Biochemist: The target is the bacterial small ribosomal subunit protein uS11: MKSKDKVKKKQAIPSFAIVSIVAGFNNTLITIAGSDGRVICRGSTGVVGFKGARRSTPYAASIAADKVGKDAYALGVREVAVKLKGPGQGRISAVKSLRSAGLKISSITDVTPIPHNGCRPRKRRRG

The starting antibody Fv is: VH: EVQLQQSGAELVKPGASVKLSCTASGFTFTSYYMHWVKQRPEQGLEWIGRIFPGNGDTRYDPKFQGKATITADTSSNSAYLQVSSLTSEDTAVYYCARSDRILGRLDYWGQGTSVTVSS VL: DIQMTQTTSSLSASLGDRVTISCRASQDIDEYLNWYQQKPDGTVKLLIYYTDILQSGVPSRFSGSGSGTDYSLTISNLEQEDVATYFCQQWYSDVATFGGGTKLEIK

Backbone model:
Amino acid sequence: MKSKDKVKKKQAIPSFAIVSIVAGFNNTLITIAGSDGRVICRGSTGVVGFKGARRSTPYAASIAADKVGKDAYALGVREVAVKLKGPGQGRISAVKSLRSAGLKISSITDVTPIPHNGCRPRKRRRG
Amino acid sequence: EVQLQQSGAELVKPGASVKLSCTASGFTFTSYYMHWVKQRPEQGLEWIGRIFPGNGDTRYDPKFQGKATITADTSSNSAYLQVSSLTSEDTAVYYCARSDRILGRLDYWGQGTSVTVSS
Amino acid sequence: DIQMTQTTSSLSASLGDRVTISCRASQDIDEYLNWYQQKPDGTVKLLIYYTDILQSGVPSRFSGSGSGTDYSLTISNLEQEDVATYFCQQWYSDVATFGGGTKLEIK
């Protein structure tokens, strides 16, 4: 007797979700998932059309987060815990856009692993 | 458990310098900012500055520039505050506190170190 | 340098009261504001960060609000353990600054 021939897990979108913001030097990635780990919606600064170094700017992150946040709100998400990862400048701008999209933020956690030697950015040289 | 343990009370003479310590445990010392905050008797909190032990970068309130020096020793997980050319206005409790890199929130504080400058 | 002003330096209230502590910034700080509690023994802890997010372990009777230059901390259903001095702190600039503090006592 097989009990799982058909997918029965049409879960309603939860009102509470977890937002992961990965702010790299070249991109900001935003994923909204249920507490079970299932992705509800996803976005990035590259996907919304920013290129090169502009993909890691606060402005680009705010645009990407606004889109993802509004998509999540439309699907039924109302409250989020935010996890921030990476050194990029767009981390807080993304959080602010999530709030503006109508999501209540219950917590913000920095989960960034930092190398032992630290990170010292090297500026591009201009001739 | 995150803990910030500060050195003991200091009684010092005007014109001298004092060096206070703050030893961290329960977290990766090089991944967080360490801050110093001054509180004079019956007064509010004054931010002195911060250091990122991971790379040694510092920032100070301009009014403490040249007066305070913040350093860190990653081998002992300790941050230090040196206050020079002491006057009666330096009589205060000095706190160390930790923040992450993003939110400027001082989420754990040391117990404070009392410094008394007396002639 | 961003100045933070708490015009009420001292406040007395009764157990069970709702109290509101105000904080004003000298410029728009875009909700980059935290609240701290300092107990009479000198112990300091974070209560609220980013205007309205409650720090883990802080009772839900504490809440924050505000935008632009004007911010407030509200304590509902005041308890004896809330006897403390409360400080706001901006982190909009690289140079953090605190308000002057509001001392709360139970009468």

All structures and binding effects here are computational predictions, with no experimental measurements behind them.

Numbering sequentially along the heavy (H:) and light (L:) chains, what happens with H:D100E plus L:I53L?

Structural biologist: The pair is predicted to diminish binding. In the parent, the best design so far, H:Asp100 in CDR-H3 has no stable target contact, while L:Ile53 in CDR-L2 rests against target Ile105 and Ile108. The variant cannot be placed reliably on the target. Leucine's different branching may spoil the hydrophobic fit, but either substitution could be responsible. The parent stays.

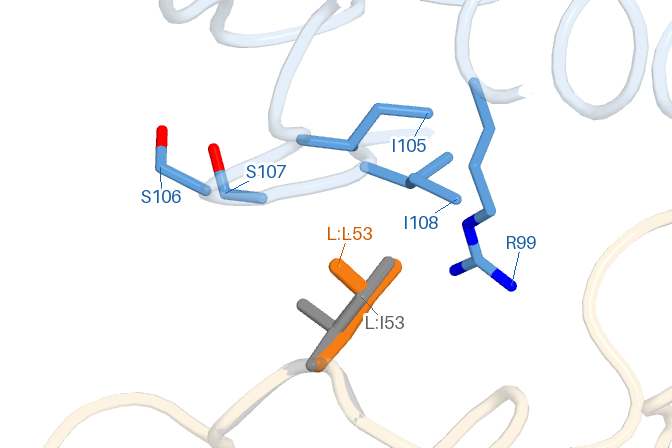
L:I53L laid onto the parent's pose near target Ile105 and Ile108, with the old side chain gray, the new one orange and target residues blue. The close-ups each come from a single predicted structure, whose polar contacts are dashed; the text counts only contacts that most of the models share.

Biochemist: What about H:T30W with H:S31G, in CDR-H1?

Structural biologist: Together they are predicted to boost binding. H:Thr30 only grazes target Ile114 and His116, whereas H:Trp30 lies against His116 and Asn117 and hydrogen-bonds to the backbone of Pro115. Meanwhile, H:Gly31 keeps just a trace of the serine's contact with target Ile114. The broad indole plausibly suits this target loop by offering both surface and a hydrogen-bond donor, though the substitutions' contributions cannot be separated. Both carry forward in the new parent.

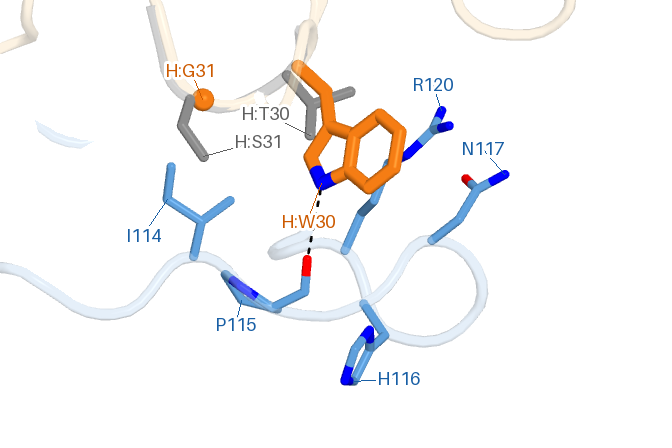
H:T30W and H:S31G beside target Ile114, Pro115, His116 and Asn117, with the old binder laid onto the new pose.

Biochemist: How does H:I102Y fare in CDR-H3?

Structural biologist: It is predicted to bind far more weakly and is dropped. H:Ile102 nestles among target Leu84, Arg91, Ile92 and Asp110, and with tyrosine no dependable binding arrangement emerges. I infer that this site suits a compact aliphatic side chain better than a long ring with a polar tip.

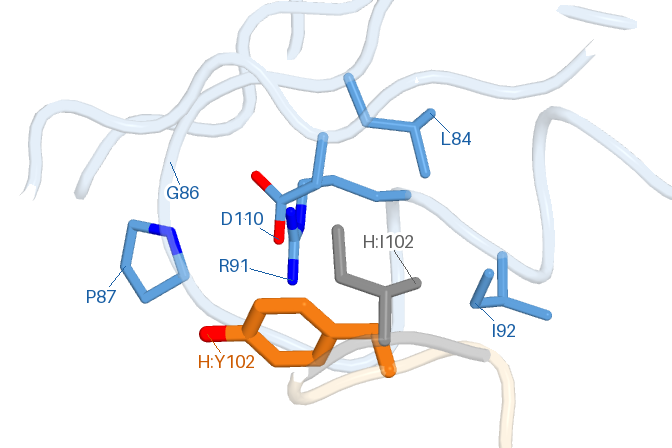
H:I102Y among target Leu84, Arg91, Ile92 and Asp110.

Biochemist: And H:L103Y, next door?

Structural biologist: This variant underperforms badly in silico, so leucine stays. H:Leu103 sits against target Ile92 and Ile108, a natural hydrophobic match. With tyrosine, the placement of the antibody becomes uncertain, perhaps because the rigid aromatic ring cannot fit the same space.

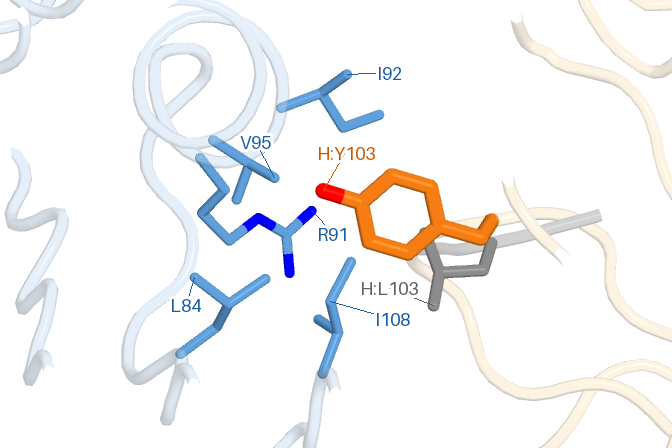
H:L103Y near target Ile92, Val95 and Ile108.

Biochemist: What does L:E31Y do in CDR-L1?

Structural biologist: It is computed to be strongly unfavorable and is not kept. L:Glu31 forms a salt bridge with target Arg99, and the tyrosine variant has no well-defined complex. Tyrosine can stack on arginine but cannot balance its charge, so the carboxylate is probably what matters.

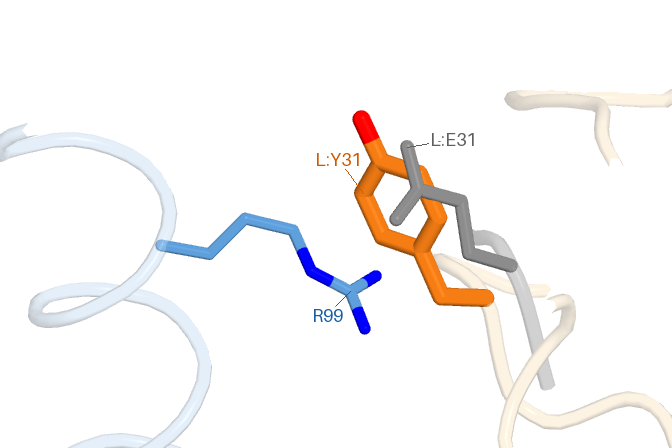
L:E31Y beside target Arg99.

Biochemist: How about H:D57Y in CDR-H2?

Structural biologist: It is predicted to bind worse, leaving the parent in place. Neither aspartate nor tyrosine holds a lasting contact with the target, so direct contacts don't explain the result. Longer-range attraction to target Arg122 and Arg124 might be lost, but that is conjecture.

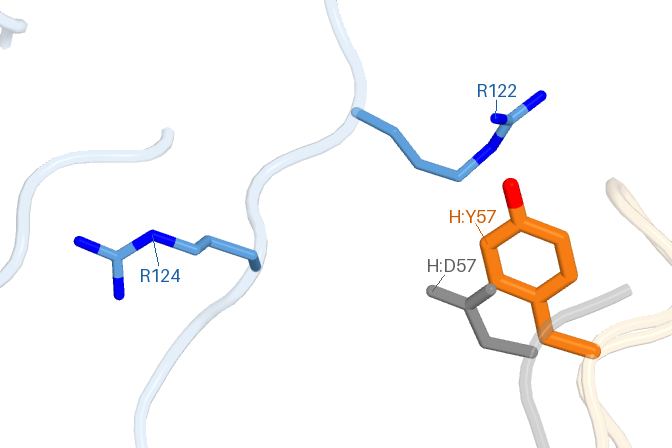
H:D57Y with target Arg122 and Arg124.

Biochemist: What is the effect of L:Y32K in CDR-L1?

Structural biologist: This one is predicted to bind more tightly. L:Tyr32 presses against target Ile92, whereas L:Lys32 only brushes it, and H:Leu103 also loses its packing against that isoleucine. The contacts therefore don't account for the gain, though they suggest that covering target Ile92 more fully is not always an advantage. L:Lys32 joins the parent.

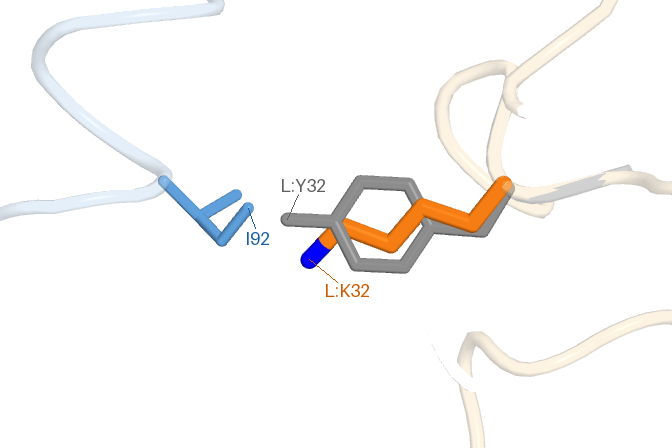
L:Y32K beside target Ile92.

Biochemist: And H:Y32D, in CDR-H1?

Structural biologist: It underperforms in silico and is set aside. H:Tyr32 makes glancing contact with target Ile114, which aspartate does not sustain. The hydrogen bond from H:Trp30 to the target Pro115 backbone disappears too, so the tyrosine may help hold CDR-H1 in position.

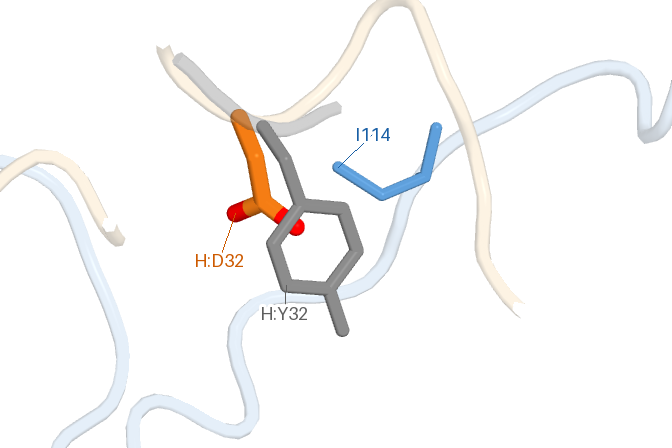
H:Y32D near target Ile114.

Biochemist: What comes of H:N55L in CDR-H2?

Structural biologist: The substitution is computed to be unfavorable, and asparagine remains. H:Asn55 skims target Pro121, while leucine skims Arg120 instead. H:Trp30 now leans on target Pro115 but loses its hydrogen bond to that backbone. The added packing apparently fails to compensate, and leucine finds little to grip along this basic stretch.

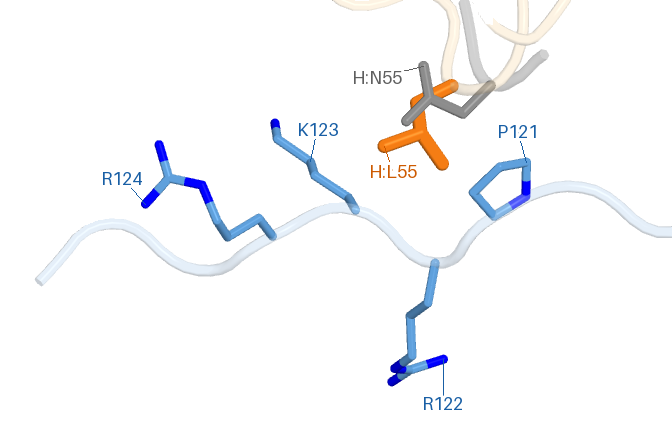
H:N55L near target Pro121, Arg122, Lys123 and Arg124.

Biochemist: Suppose L:K32E is combined with L:I53M?

Structural biologist: That combination is predicted to diminish binding sharply, and neither substitution is retained. The parent has L:Lys32 at the edge of target Ile92 and L:Ile53 against target Ile105 and Ile108, but the variant's position is too uncertain to assign contacts. One substitution reverses a charge near the binder's acidic L:Asp30 and L:Glu31, and the other replaces a branched side chain with a flexible one. Either or both could be the cause.

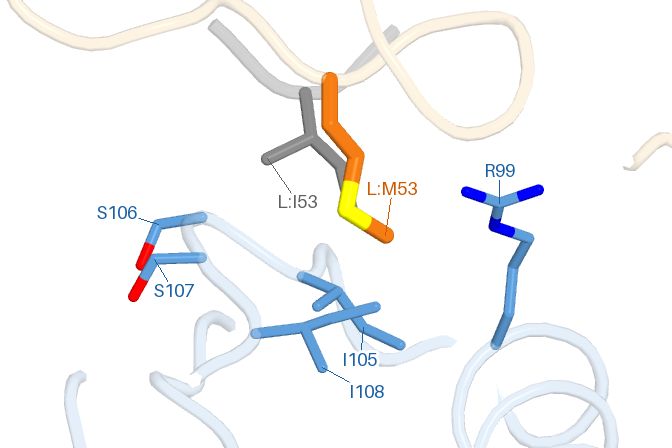
L:I53M near target Ile105, Ser106, Ser107 and Ile108.

Biochemist: What about H:D57E together with H:I102Y?

Structural biologist: The variant is predicted to bind much worse, so the parent stands. H:Glu57, like the aspartate, has no persistent target contact. H:Tyr102 hydrogen-bonds to target Arg91 and lies against Arg91 and Asp110, but gives up the isoleucine's contacts with Leu84 and Ile92. Since H:I102Y alone also fares poorly in an earlier parent, it is the likelier cause. A new hydrogen bond seems a poor trade for that hydrophobic packing.

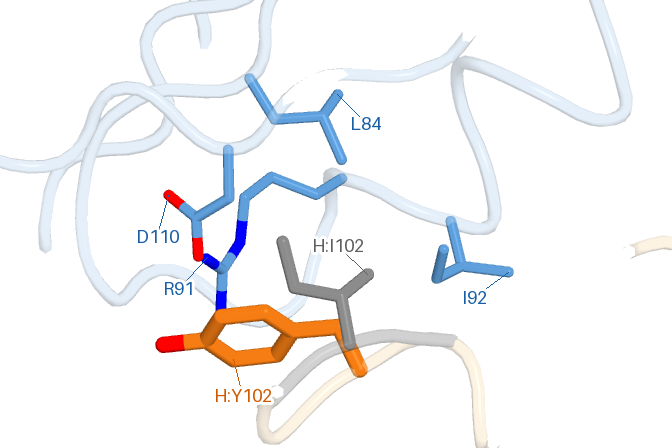
H:I102Y with target Leu84, Arg91, Ile92 and Asp110.

Biochemist: How does L:K32G compare with the parent?

Structural biologist: It is predicted to bind more weakly, and lysine stays. Glycine loses even the faint contact with target Ile92. Lysine's advantage over tyrosine thus seems to involve more than shedding bulk. Its positive charge may support the acidic binder residues beside it, or glycine may loosen the loop, but the contacts don't settle this.

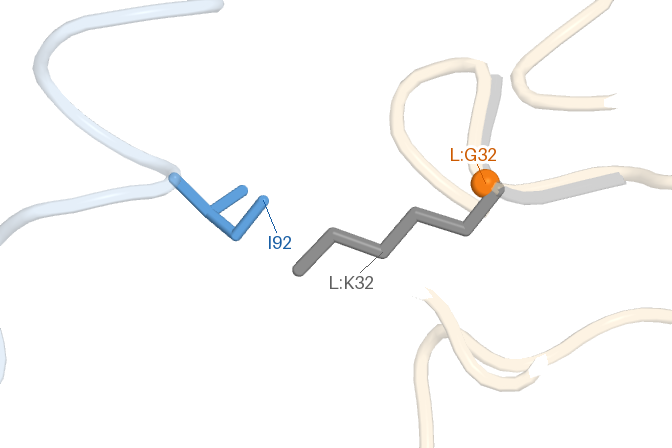
L:K32G beside target Ile92.

Biochemist: And L:Y49S, in the framework?

Structural biologist: It is computed to be highly unfavorable and is discarded. L:Tyr49 both packs against target Ile108 and hydrogen-bonds to its backbone, while serine does neither. Serine keeps a hydroxyl but is presumably too short to deliver it to the target strand, and it has no ring to cover the isoleucine.

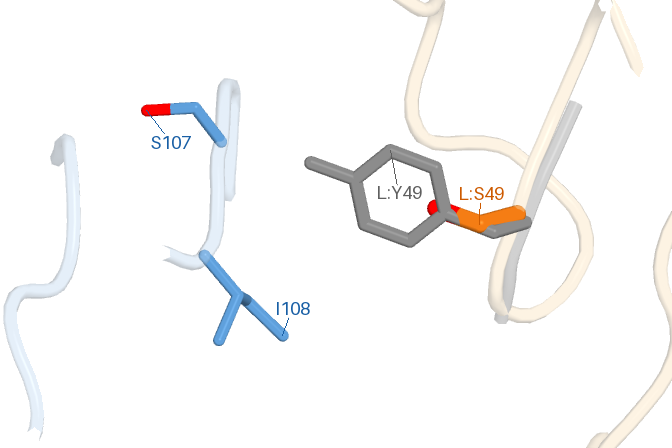
L:Y49S near target Ser107 and Ile108.

Biochemist: What happens with H:L103W?

Structural biologist: It underperforms by a wide margin in silico and is not adopted. H:Leu103 contacts target Ile108, but tryptophan finds no stable partner. H:Ile102 also loses its packing against target Asp110, and H:Trp30 its hydrogen bond to Pro115. Taken with the tyrosine result, this suggests that an aromatic side chain fits poorly here and can disturb other parts of the interface.

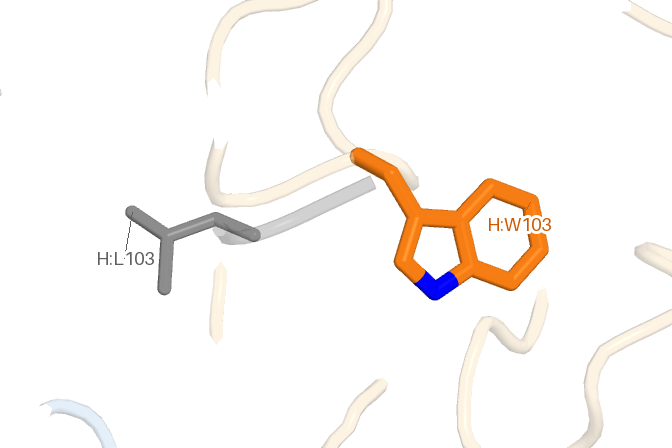
H:L103W with the old binder laid onto the new pose and no target residue close enough to be drawn.

Biochemist: And H:N55T paired with H:R101I?

Structural biologist: They are predicted to diminish binding greatly, so neither carries forward. H:Asn55 lightly touches target Pro121, and H:Arg101 in CDR-H3 grazes target Asp110 and Thr112. Both replacements lose those contacts, the antibody shifts on the target, and the hydrogen bond from H:Trp30 to Pro115 goes. These polar residues may help orient the binder, although the effect cannot be assigned to either alone.

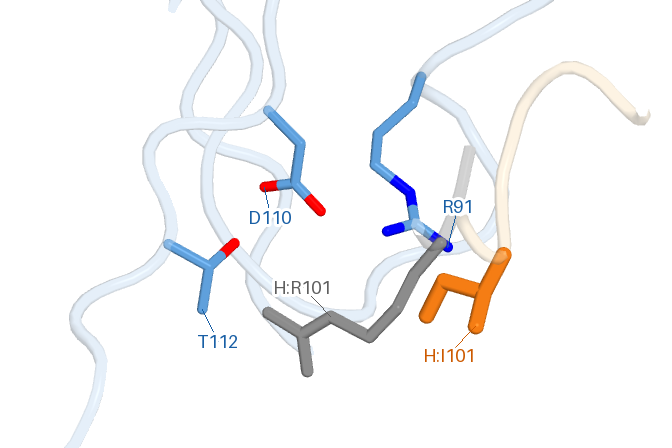
H:R101I near target Arg91, Asp110 and Thr112.

Biochemist: Which design comes out best overall?

Structural biologist: The one carrying H:T30W, H:S31G and L:Y32K. It is predicted to bind far better than the start, with a confidently modelled interface. Its sequence is: VH: EVQLQQSGAELVKPGASVKLSCTASGFTFWGYYMHWVKQRPEQGLEWIGRIFPGNGDTRYDPKFQGKATITADTSSNSAYLQVSSLTSEDTAVYYCARSDRILGRLDYWGQGTSVTVSS VL: DIQMTQTTSSLSASLGDRVTISCRASQDIDEKLNWYQQKPDGTVKLLIYYTDILQSGVPSRFSGSGSGTDYSLTISNLEQEDVATYFCQQWYSDVATFGGGTKLEIK

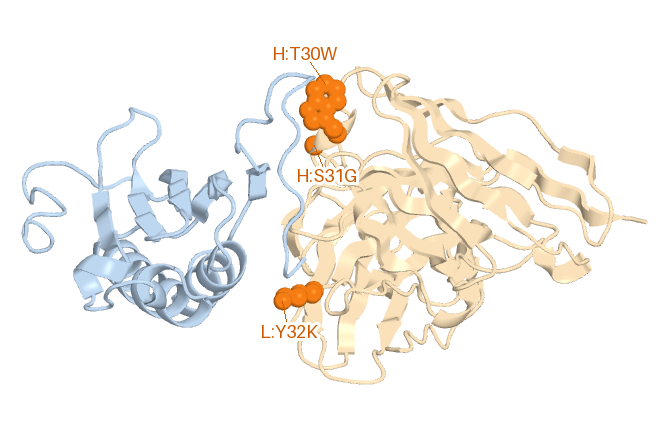
The whole final complex, with the target pale blue, the binder pale orange and side chains that differ from the start as orange spheres.

Biochemist: So what does this target want from a binder?

Structural biologist: The predictions favor a closely fitted hydrophobic center. Compact aliphatic side chains suit H:Ile102, against target Leu84, Arg91, Ile92 and Asp110, and H:Leu103, against Ile108. L:Ile53 covers target Ile105 and Ile108, though its replacements appear only in paired substitutions. L:Tyr49 supplies a ring against target Ile108 and, along with H:Arg105, hydrogen-bonds to its backbone.

On the target helix, the favored design offers acids: L:Asp30 for Lys96, and L:Glu31 and L:Asp52 for Arg99, with L:Tyr50 lying against Val95, Arg99 and Ile108. At the target loop, H:Thr28 rests on Ile114, and H:Trp30, accompanied by H:Gly31, bonds to the Pro115 backbone. L:Lys32 is preferred to tyrosine or glycine for reasons that remain unclear.

The predictions argue against aromatic replacements for H:Ile102 or H:Leu103, removing the charge of L:Glu31, and shortening L:Tyr49. They also favor keeping H:Tyr32, H:Asn55 and H:Asp57, where substitutions are computed to be unfavorable even though these residues make little or no contact with the target.